The target is general secretion pathway protein GspH, from Cyanobacteriota.

Target sequence: MMRNRLIQMFSLIFSRIDSCQNLQIGVGSMRRKCGSKPPSKQNFSPFFLGIMTLSLPVCFATSAEAQVSQAIKAKEAEGKQYVSSMNKAQQAYYSENTGFTSSIANLGLGMKPETPNYKYSISTGNKAVFNYGVSQQSNLKNFVGGVFLIGTTTRTIMCQTNAASKTKPPNPINKNGTLACGVNTVEVAR

Starting minibinder sequence: SLNDMTEEELMVKLEGHLLELRRLLDIADANGGRLSDADQDKFIWNKIMAMRIAKRIMPEVAAQFQ

A model of the two together, with the target as the first chain:
């Protein structure tokens, strides 16, 4: 029967998804954490080979700065991905319910509302919904997604704060059908 | 939308989303667990839709994976 086949297929695929998410599909690969960047094999003259033997302290300082910057970017990538997913889920929710939800559980993403890096939340507005990723750490930038009803369809915008903080960012706005980020935020792709 | 679909229509739609998820998981496995930005968007969308449909027609199964 088709139902039994679908149950088996669903279970196998979602078991794979749980395994893949433990490997962090598309986010925070182990190679990025460990290496920051692989050393460039090109672009080095014989002069740079001599510097490499003397550059142990420079390599440590450069590696430490690169590792901190890459660690921050990897954590911010979590916030960006989750808020982007929340935007998409709100569009799906709207297509089914002709309204937005303020409940993360209703989005069906299987996400925790709080992680070590971000606390996620939702605020509903007039013909709009706002999805937040607010840093739990003082050195991470925050995200706000907006989903707006425009005519009979929805459109999204994704905004990142200019500075790191632990405060909720201002909402994006809809100026006569043109979406824009709020004060001290900039539009980011996704 | 899903509210307007029969159970049989929902099962066909669910199968379509599951087939797309399998295709994307195979790509990710072949590429060290990575997807392009476009394929990641498709993955998220199909995962959302598959779970929403499963909650409607097989809620006992969907509950195991929430």
């Amino acid at each position: 029967m088709m139902r039994n086949r679908l149950i088996q297929m669903f279970s196998l695929i979602f078991s794979r998804i749980d395994s893949c998410q433990n490997l962090q599909i598309g986010v925070g690969s182990m190679r990025r954490k460990c290496g920051s960047k692989p050393p460039s094999k090109q672009n080095f003259s014989p002069f740079f080979l001599g510097i490499m033997t003397l550059s142990l302290p420079v390599c440590f300082a450069t590696s430490a700065e690169a590792q901190v910057s890459q660690a921050i970017k990897a954590k911010e990538a979590e916030g960006k991905q989750y808020v982007s997913s929340m935007n998409k889920a709100q569009q799906a929710y709207y297509s089914e319910n002709t309204g937005f939800t303020s409940s993360i559980a209703n989005l069906g993403l299987g996400m925790k509302p709080e992680t070590p890096n971000y606390k996620y939340s939702i605020s509903t507005g007039n013909k709009a919904v706002f999805n937040y990723g607010v840093s739990q750490q003082s050195n991470l930038k925050n995200f706000v997604g907006g989903v707006f009803l425009i005519g009979t369809t929805t459109r999204t915008i994704m905004c990142q704060t200019n500075a790191a903080s632990k405060t909720k960012p201002p909402n994006p706005i809809n100026k006569n059908g043109t979406l824009a980020c709020g004060v001290n935020t900039v539009e980011v792709a996704r | 939308s899903l509210n307007d679909m029969t159970e049989e229509e929902l099962m066909v739609k669910l199968e379509g989303h599951l087939l797309e998820l399998r295709r994307l998981l195979d790509i990710a496995d072949a590429n060290g667990g990575r997807l392009s930005d476009a394929d990641q968007d498709k993955f998220i969308w199909n995962k959302i839709m598959a779970m929403r449909i499963a909650k409607r027609i097989m809620p006992e199964v969907a509950a195991q994976f929430q």

None of these binders has been made or tested, so every structure and binding effect here is a computed prediction.

## Trial 1: Position 57

Changing the binder's isoleucine 57 to valine leaves it no more or less sticky in the prediction. This helix 2 residue hydrogen bonds to the target's Arg3 through its backbone, which valine does too. The starting sequence remains the working design, and only improvements are carried forward.

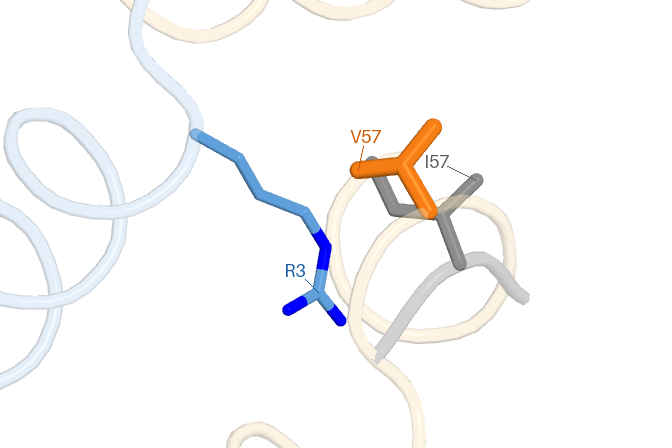
Isoleucine 57 to valine beside target Arg3, with the old side chain in gray, the new one in orange and the target in blue. In every panel, a dashed line is a polar contact in that particular model; some don't hold up in repeat predictions, and the text doesn't count them.

## Trial 2: Position 40

Glutamine 40 to serine, in helix 2, is predicted to be neutral for binding. Glutamine hydrogen bonds to target Gln81 and Arg190, while the shorter serine only grazes target Ile25. Those bonds appear dispensable, perhaps because water can replace them.

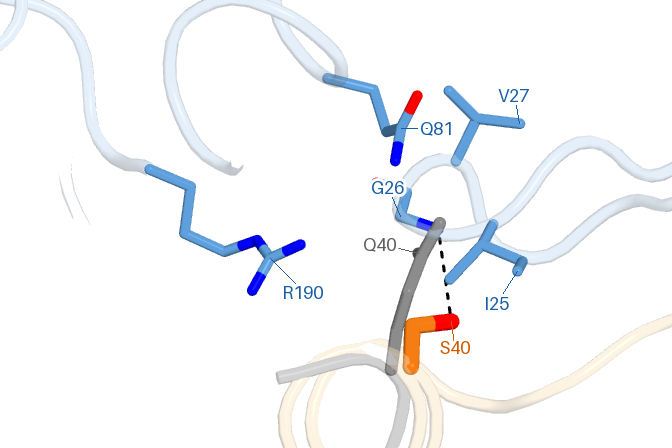
Glutamine 40 to serine, with target Ile25, Gln81 and Arg190.

## Trial 3: Position 25

Judged against the working design, leucine 25 to methionine has a neutral effect on modelled binding. Either side chain reaches from helix 1 to pack against target Arg16 and Ile17. A backbone hydrogen bond to Arg16 goes, as does binder Arg22's contact with target Ile13, at no evident cost.

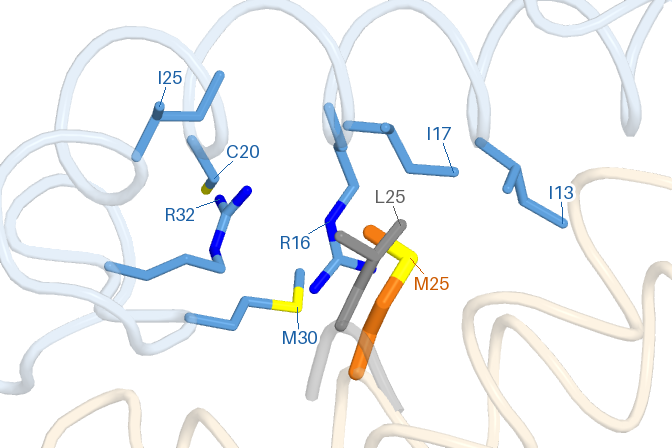
Leucine 25 to methionine, with target Ile13, Arg16 and Ile17.

## Trial 4: Positions 44 and 47

With isoleucine 44 to methionine and lysine 47 to arginine, both in helix 2, predicted affinity stays about where it was. Met44 still rests against target Ser85 and Lys88, and Arg47 keeps target Phe14 while adding Ile17. The changes could each be neutral, or they could cancel out.

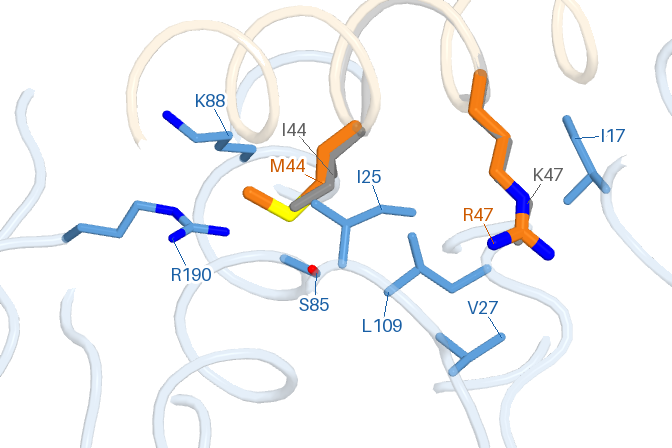
Isoleucine 44 to methionine and lysine 47 to arginine, with target Ile17, Ser85 and Lys88.

## Trial 5: Position 45

For this binder, tryptophan 45 to tyrosine is computed to be binding-neutral. Either ring covers target Ala92 from helix 2. Elsewhere the binder picks up contacts with target Asn22 and Leu23, but its Arg52 loses a salt bridge to target Glu96.

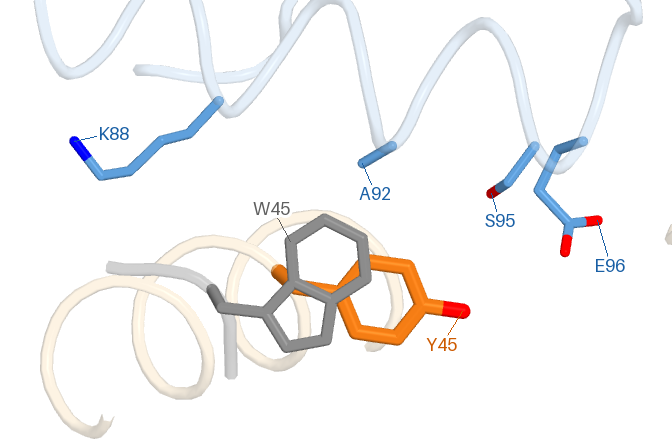
Tryptophan 45 to tyrosine, with target Ala92 and Glu96.

## Trial 6: Positions 47 and 50

For lysine 47 to arginine with alanine 50 to valine, the predicted outcome is a large gain of affinity. Both helix 2 positions keep their contact with target Phe14. Arg47 adds a hydrogen bond to the backbone of target Leu109, and the bulkier Val50 also reaches target Phe10.

A polar anchor and fuller packing against aromatic rings could both help. Valine is not tested alone, and arginine's earlier pairing was neutral, so neither gets sole credit. Both enter the working design.

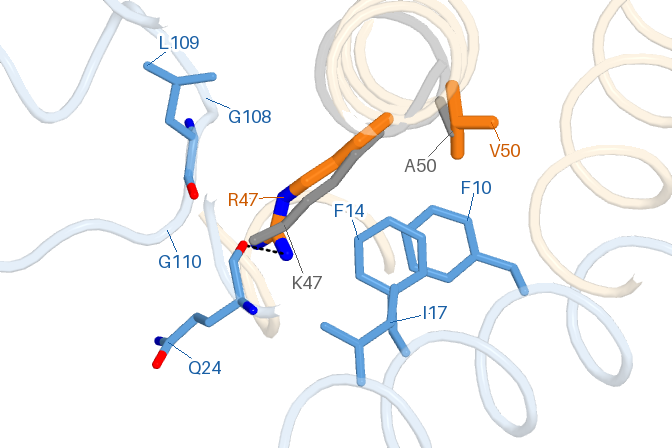
Lysine 47 to arginine and alanine 50 to valine, with target Phe10, Phe14 and Leu109.

## Trial 7: Position 52

Arginine 52 to glutamate is predicted to make the binder less sticky. From helix 2, arginine lies against target Ala92 and forms a salt bridge with target Glu96. Glutamate hardly engages that patch and brings a like charge near Glu96, a likely source of the loss. New hydrogen bonds to Glu96 from binder Ser1 and Leu2 do not compensate.

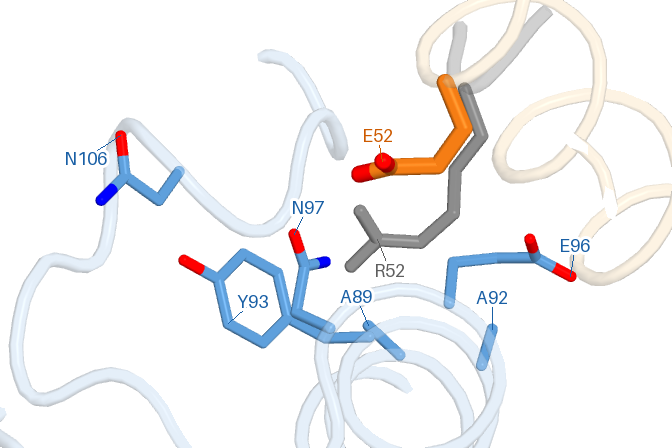
Arginine 52 to glutamate, with target Ala92, Glu96 and Asn97.

## Trial 8: Position 19

Leucine 19 to methionine, in helix 1, is neutral for predicted binding. Both residues touch target Met9, which seems content with either hydrophobic partner. Added packing between binder Arg47 and target Leu109 brings no clear benefit.

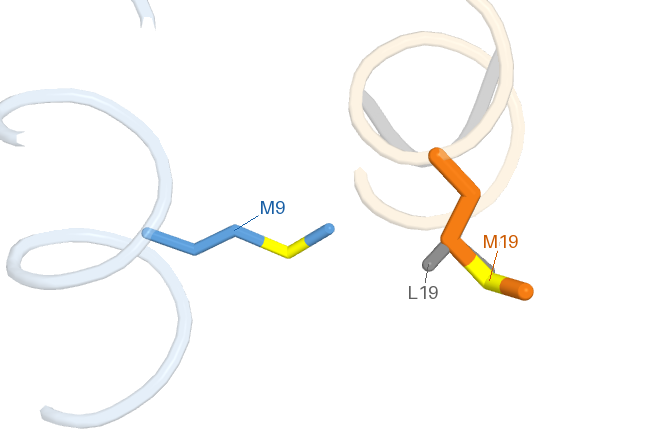
Leucine 19 to methionine, with target Met9.

## Trial 9: Position 58

The computed effect of methionine 58 to leucine on binding is neutral. In the loop after helix 2, leucine keeps the contact with target Ile7 and adds Arg3, while binder Leu14 loses touch with target Leu6. It looks like an even trade.

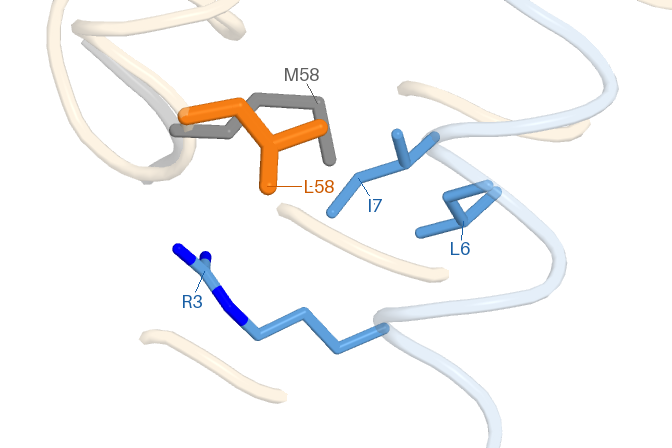
Methionine 58 to leucine, with target Arg3, Leu6 and Ile7.

## Trial 10: Position 29

With aspartate 29 to tyrosine, expected affinity holds steady. This helix 1 position gives up a salt bridge with target Arg16. Tyrosine instead hydrogen bonds to that residue's backbone and leans on target Cys20 and Cys34, which may make up for the missing charge pair.

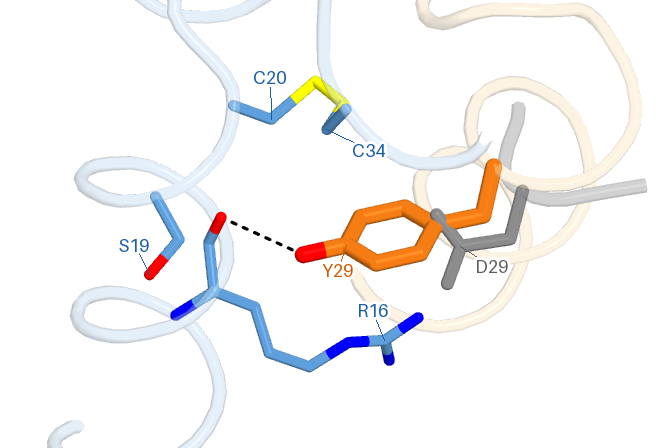
Aspartate 29 to tyrosine, with target Arg16, Cys20 and Cys34.

## Trial 11: Position 41

Aspartate 41 to glutamate is predicted to hinder binding. Aspartate, in helix 2, forms salt bridges with target Lys88 and Arg190, but glutamate scarcely meets either. The charge is the same, so the extra carbon probably puts the acid group out of position.

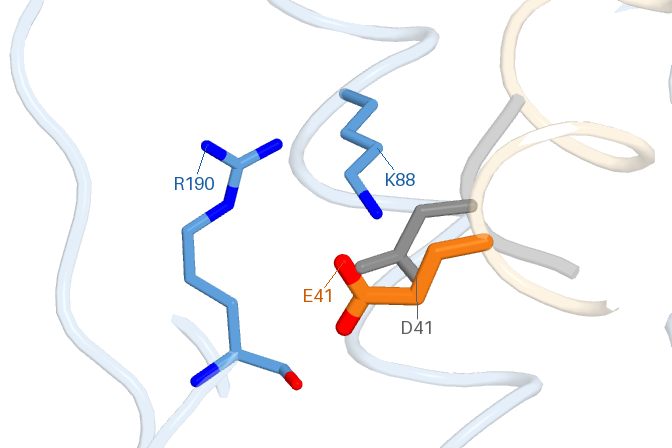
Aspartate 41 to glutamate, with target Lys88 and Arg190.

## Trial 12: Positions 29 and 52

For aspartate 29 to glutamate with arginine 52 to glutamate, the prediction is a loss of affinity. Glu29 preserves the salt bridge to target Arg16, while Glu52 again gives up arginine's hold on target Ala92 and Glu96. Trial 7 makes Glu52 the likelier cause, and the pair is dropped.

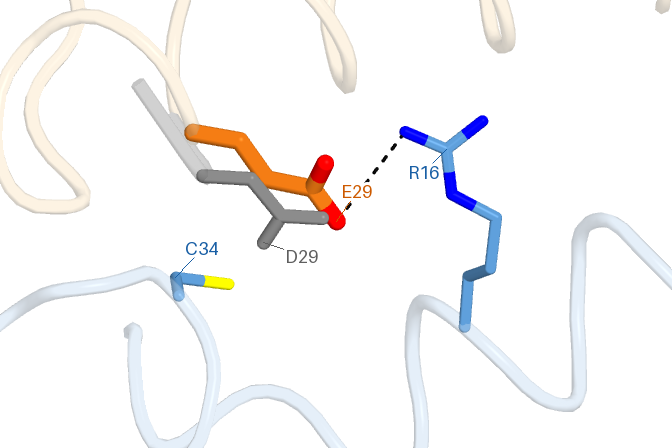
Aspartate 29 to glutamate, with target Arg16 and Cys34.

## Trial 13: Positions 10, 29, 52 and 54

Together, leucine 10 to lysine, aspartate 29 to glutamate, arginine 52 to glutamate and alanine 54 to glycine make the binder stickier in the prediction. Position 10, in helix 1, has no lasting target contact before or after. Glu29 keeps the bridge to target Arg16 and also touches Gly35. In helix 2, Glu52 trades target Ala92 and Glu96 for a hydrogen bond to Asn97, and Gly54 mostly lets go of target Phe10. Target Glu96 also loses its bridge to binder Arg56 and bonds with binder Ser1 and Leu2.

The two glutamates alone were unfavorable, so Lys10, Gly54 or both seem to tip the balance, though the contacts do not show how. All four changes join the working design.

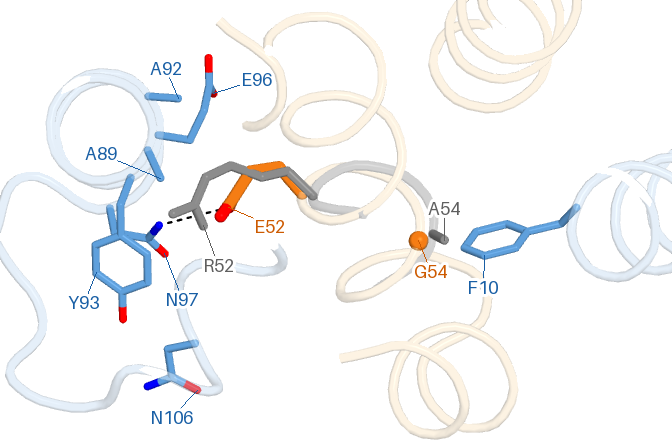
Arginine 52 to glutamate and alanine 54 to glycine, with target Phe10, Glu96 and Asn97.

## Trial 14: Positions 65 and 66

Phenylalanine 65 to tryptophan with glutamine 66 to methionine is unfavorable for modelled binding. In helix 3, Trp65 keeps target Phe10 and Phe14 but loses Ser11, and the binder's last residue moves from target Ala105 to Asn106. Binder Leu21 and Met51 also lose contact with target Phe14 and Phe10, respectively. The larger ring may disturb this hydrophobic cluster, but the two changes cannot be separated.

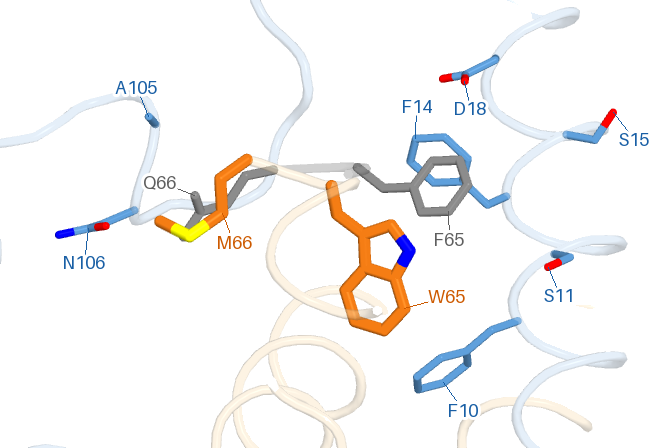
Phenylalanine 65 to tryptophan and glutamine 66 to methionine, with target Phe10, Phe14, Ala105 and Asn106.

## Trial 15: Position 41

Against the working design, the effect of aspartate 41 to tyrosine is a large reduction in predicted binding. The salt bridges to target Lys88 and Arg190 disappear, and tyrosine merely brushes target Gln81. A bulky, uncharged ring seems a poor match for this positive patch.

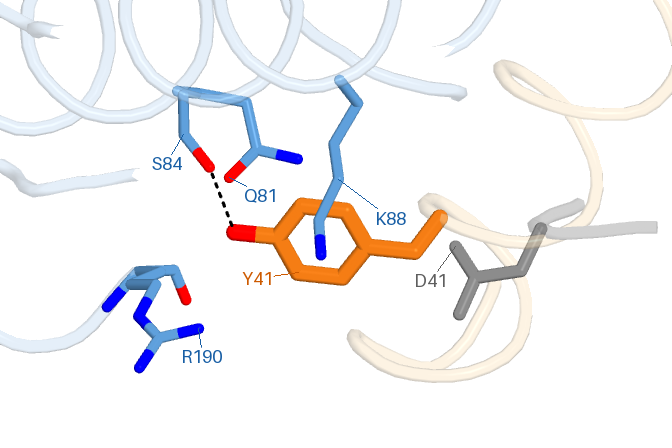
Aspartate 41 to tyrosine, with target Gln81, Lys88 and Arg190.

## Trial 16: Position 17

With histidine 17 to tyrosine, predicted affinity rises sharply. Neither side chain at this helix 1 position stays in contact with the target. Elsewhere, binder Asp37 gains a salt bridge to target Arg190, binder Asp41 goes from bridging target Lys88 to packing against it, and binder Ser1 and Asn3 lose hydrogen bonds to target Glu96.

Tyrosine might alter how the binder's helices settle, but the contacts do not explain so large a gain. Tyr17 is carried forward.

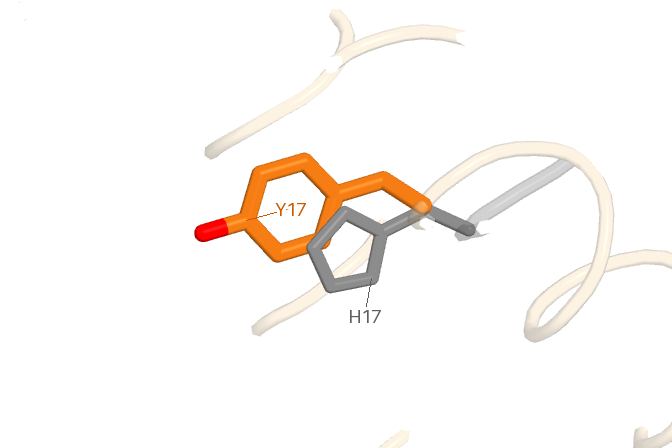
Histidine 17 to tyrosine, with no target residue near enough to draw.

## Trial 17: Position 41

In the updated working design, aspartate 41 to glutamate is expected to hinder binding severely. Aspartate's packing against target Lys88 and its bridge to Arg190 fade to glancing contacts. Binder Asp37 also loses Arg190, and binder Glu7 loses its bridge to target Arg3. As in trial 11, length appears to matter along with charge.

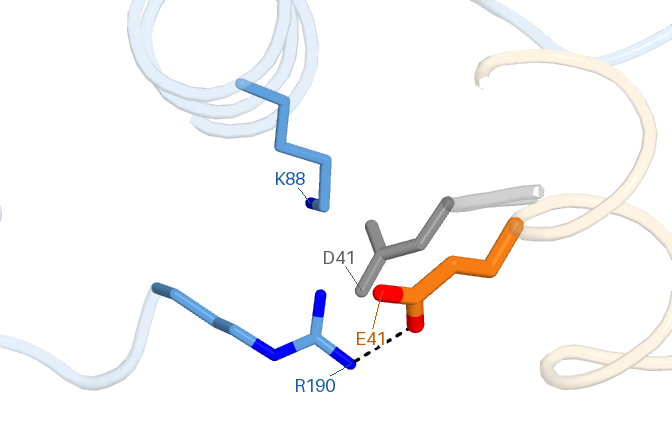
Aspartate 41 to glutamate, with target Lys88 and Arg190.

## Trial 18: Position 44

For isoleucine 44 to methionine, the predicted outcome is a large loss of affinity. Isoleucine nestles among target Ser85, Lys88, Ala89 and Leu109. With methionine the binder shifts on the target, position 44 lands against target Gln81, and distant contacts with target Arg3 and Glu96 break.

Methionine was tolerated alongside Arg47 in trial 4, when the isoleucine it replaced was less enclosed. The site may now be snug enough to need the compact, branched shape. Ile44 stays.

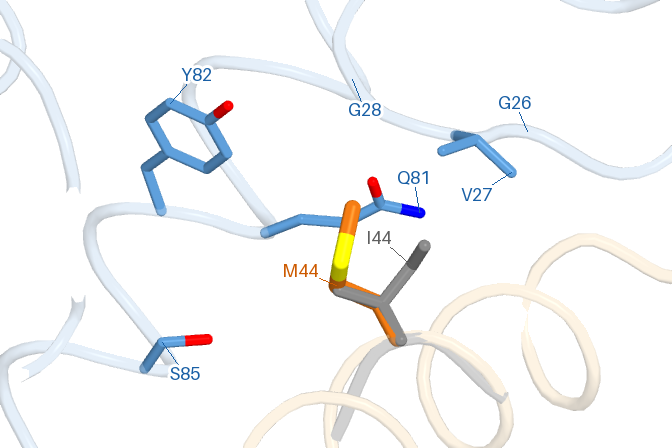
Isoleucine 44 to methionine, with the old binder laid onto the new pose beside target Gln81, Tyr82 and Ser85.

## The resulting design

The best design overall is the one from trial 16, predicted to bind far better than the start. It carries Lys10, Tyr17, Glu29, Arg47, Val50, Glu52 and Gly54, and its interface is modelled with confidence.

Final sequence: SLNDMTEEEKMVKLEGYLLELRRLLDIAEANGGRLSDADQDKFIWNRIMVMEIGKRIMPEVAAQFQ

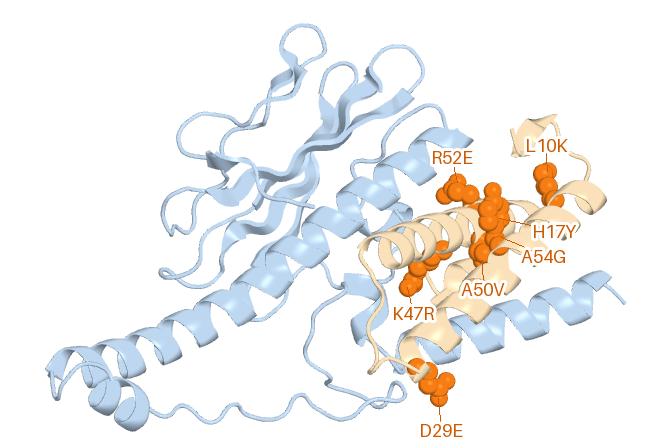
The whole final complex, with the target in pale blue, the binder in pale orange and side chains that differ from the start as orange spheres.

## What this target wants

The predictions favor a broad hydrophobic face against the target's Leu6, Ile7, Phe10, Ile13, Phe14 and Ile17. The binder supplies it with residues including Met11, Leu18, Leu21, Leu25, Phe43, Val50, Met58, Val61 and Phe65. Leucine and methionine look interchangeable at binder positions 19, 25 and 58. Val50 is favored together with Arg47, which hydrogen bonds to the target backbone at Gly108 and Leu109.

Around target Lys88 and Arg190, the predictions favor a short acid at binder position 41 and a branched isoleucine at 44, with Asp37 also meeting Arg190. Binder Asp26 and Glu29 pair with target Arg16, although position 29 also tolerates tyrosine. Tyr17 is strongly favored without any steady target contact, so positions outside the interface deserve attention too.

The predictions argue against glutamate or tyrosine at binder position 41, methionine at 44 in the final design, and the pairing of Trp65 with Met66. They also disfavor reversing the charge at 52 on its own: Glu52 comes out ahead only in company with Lys10, Glu29 and Gly54.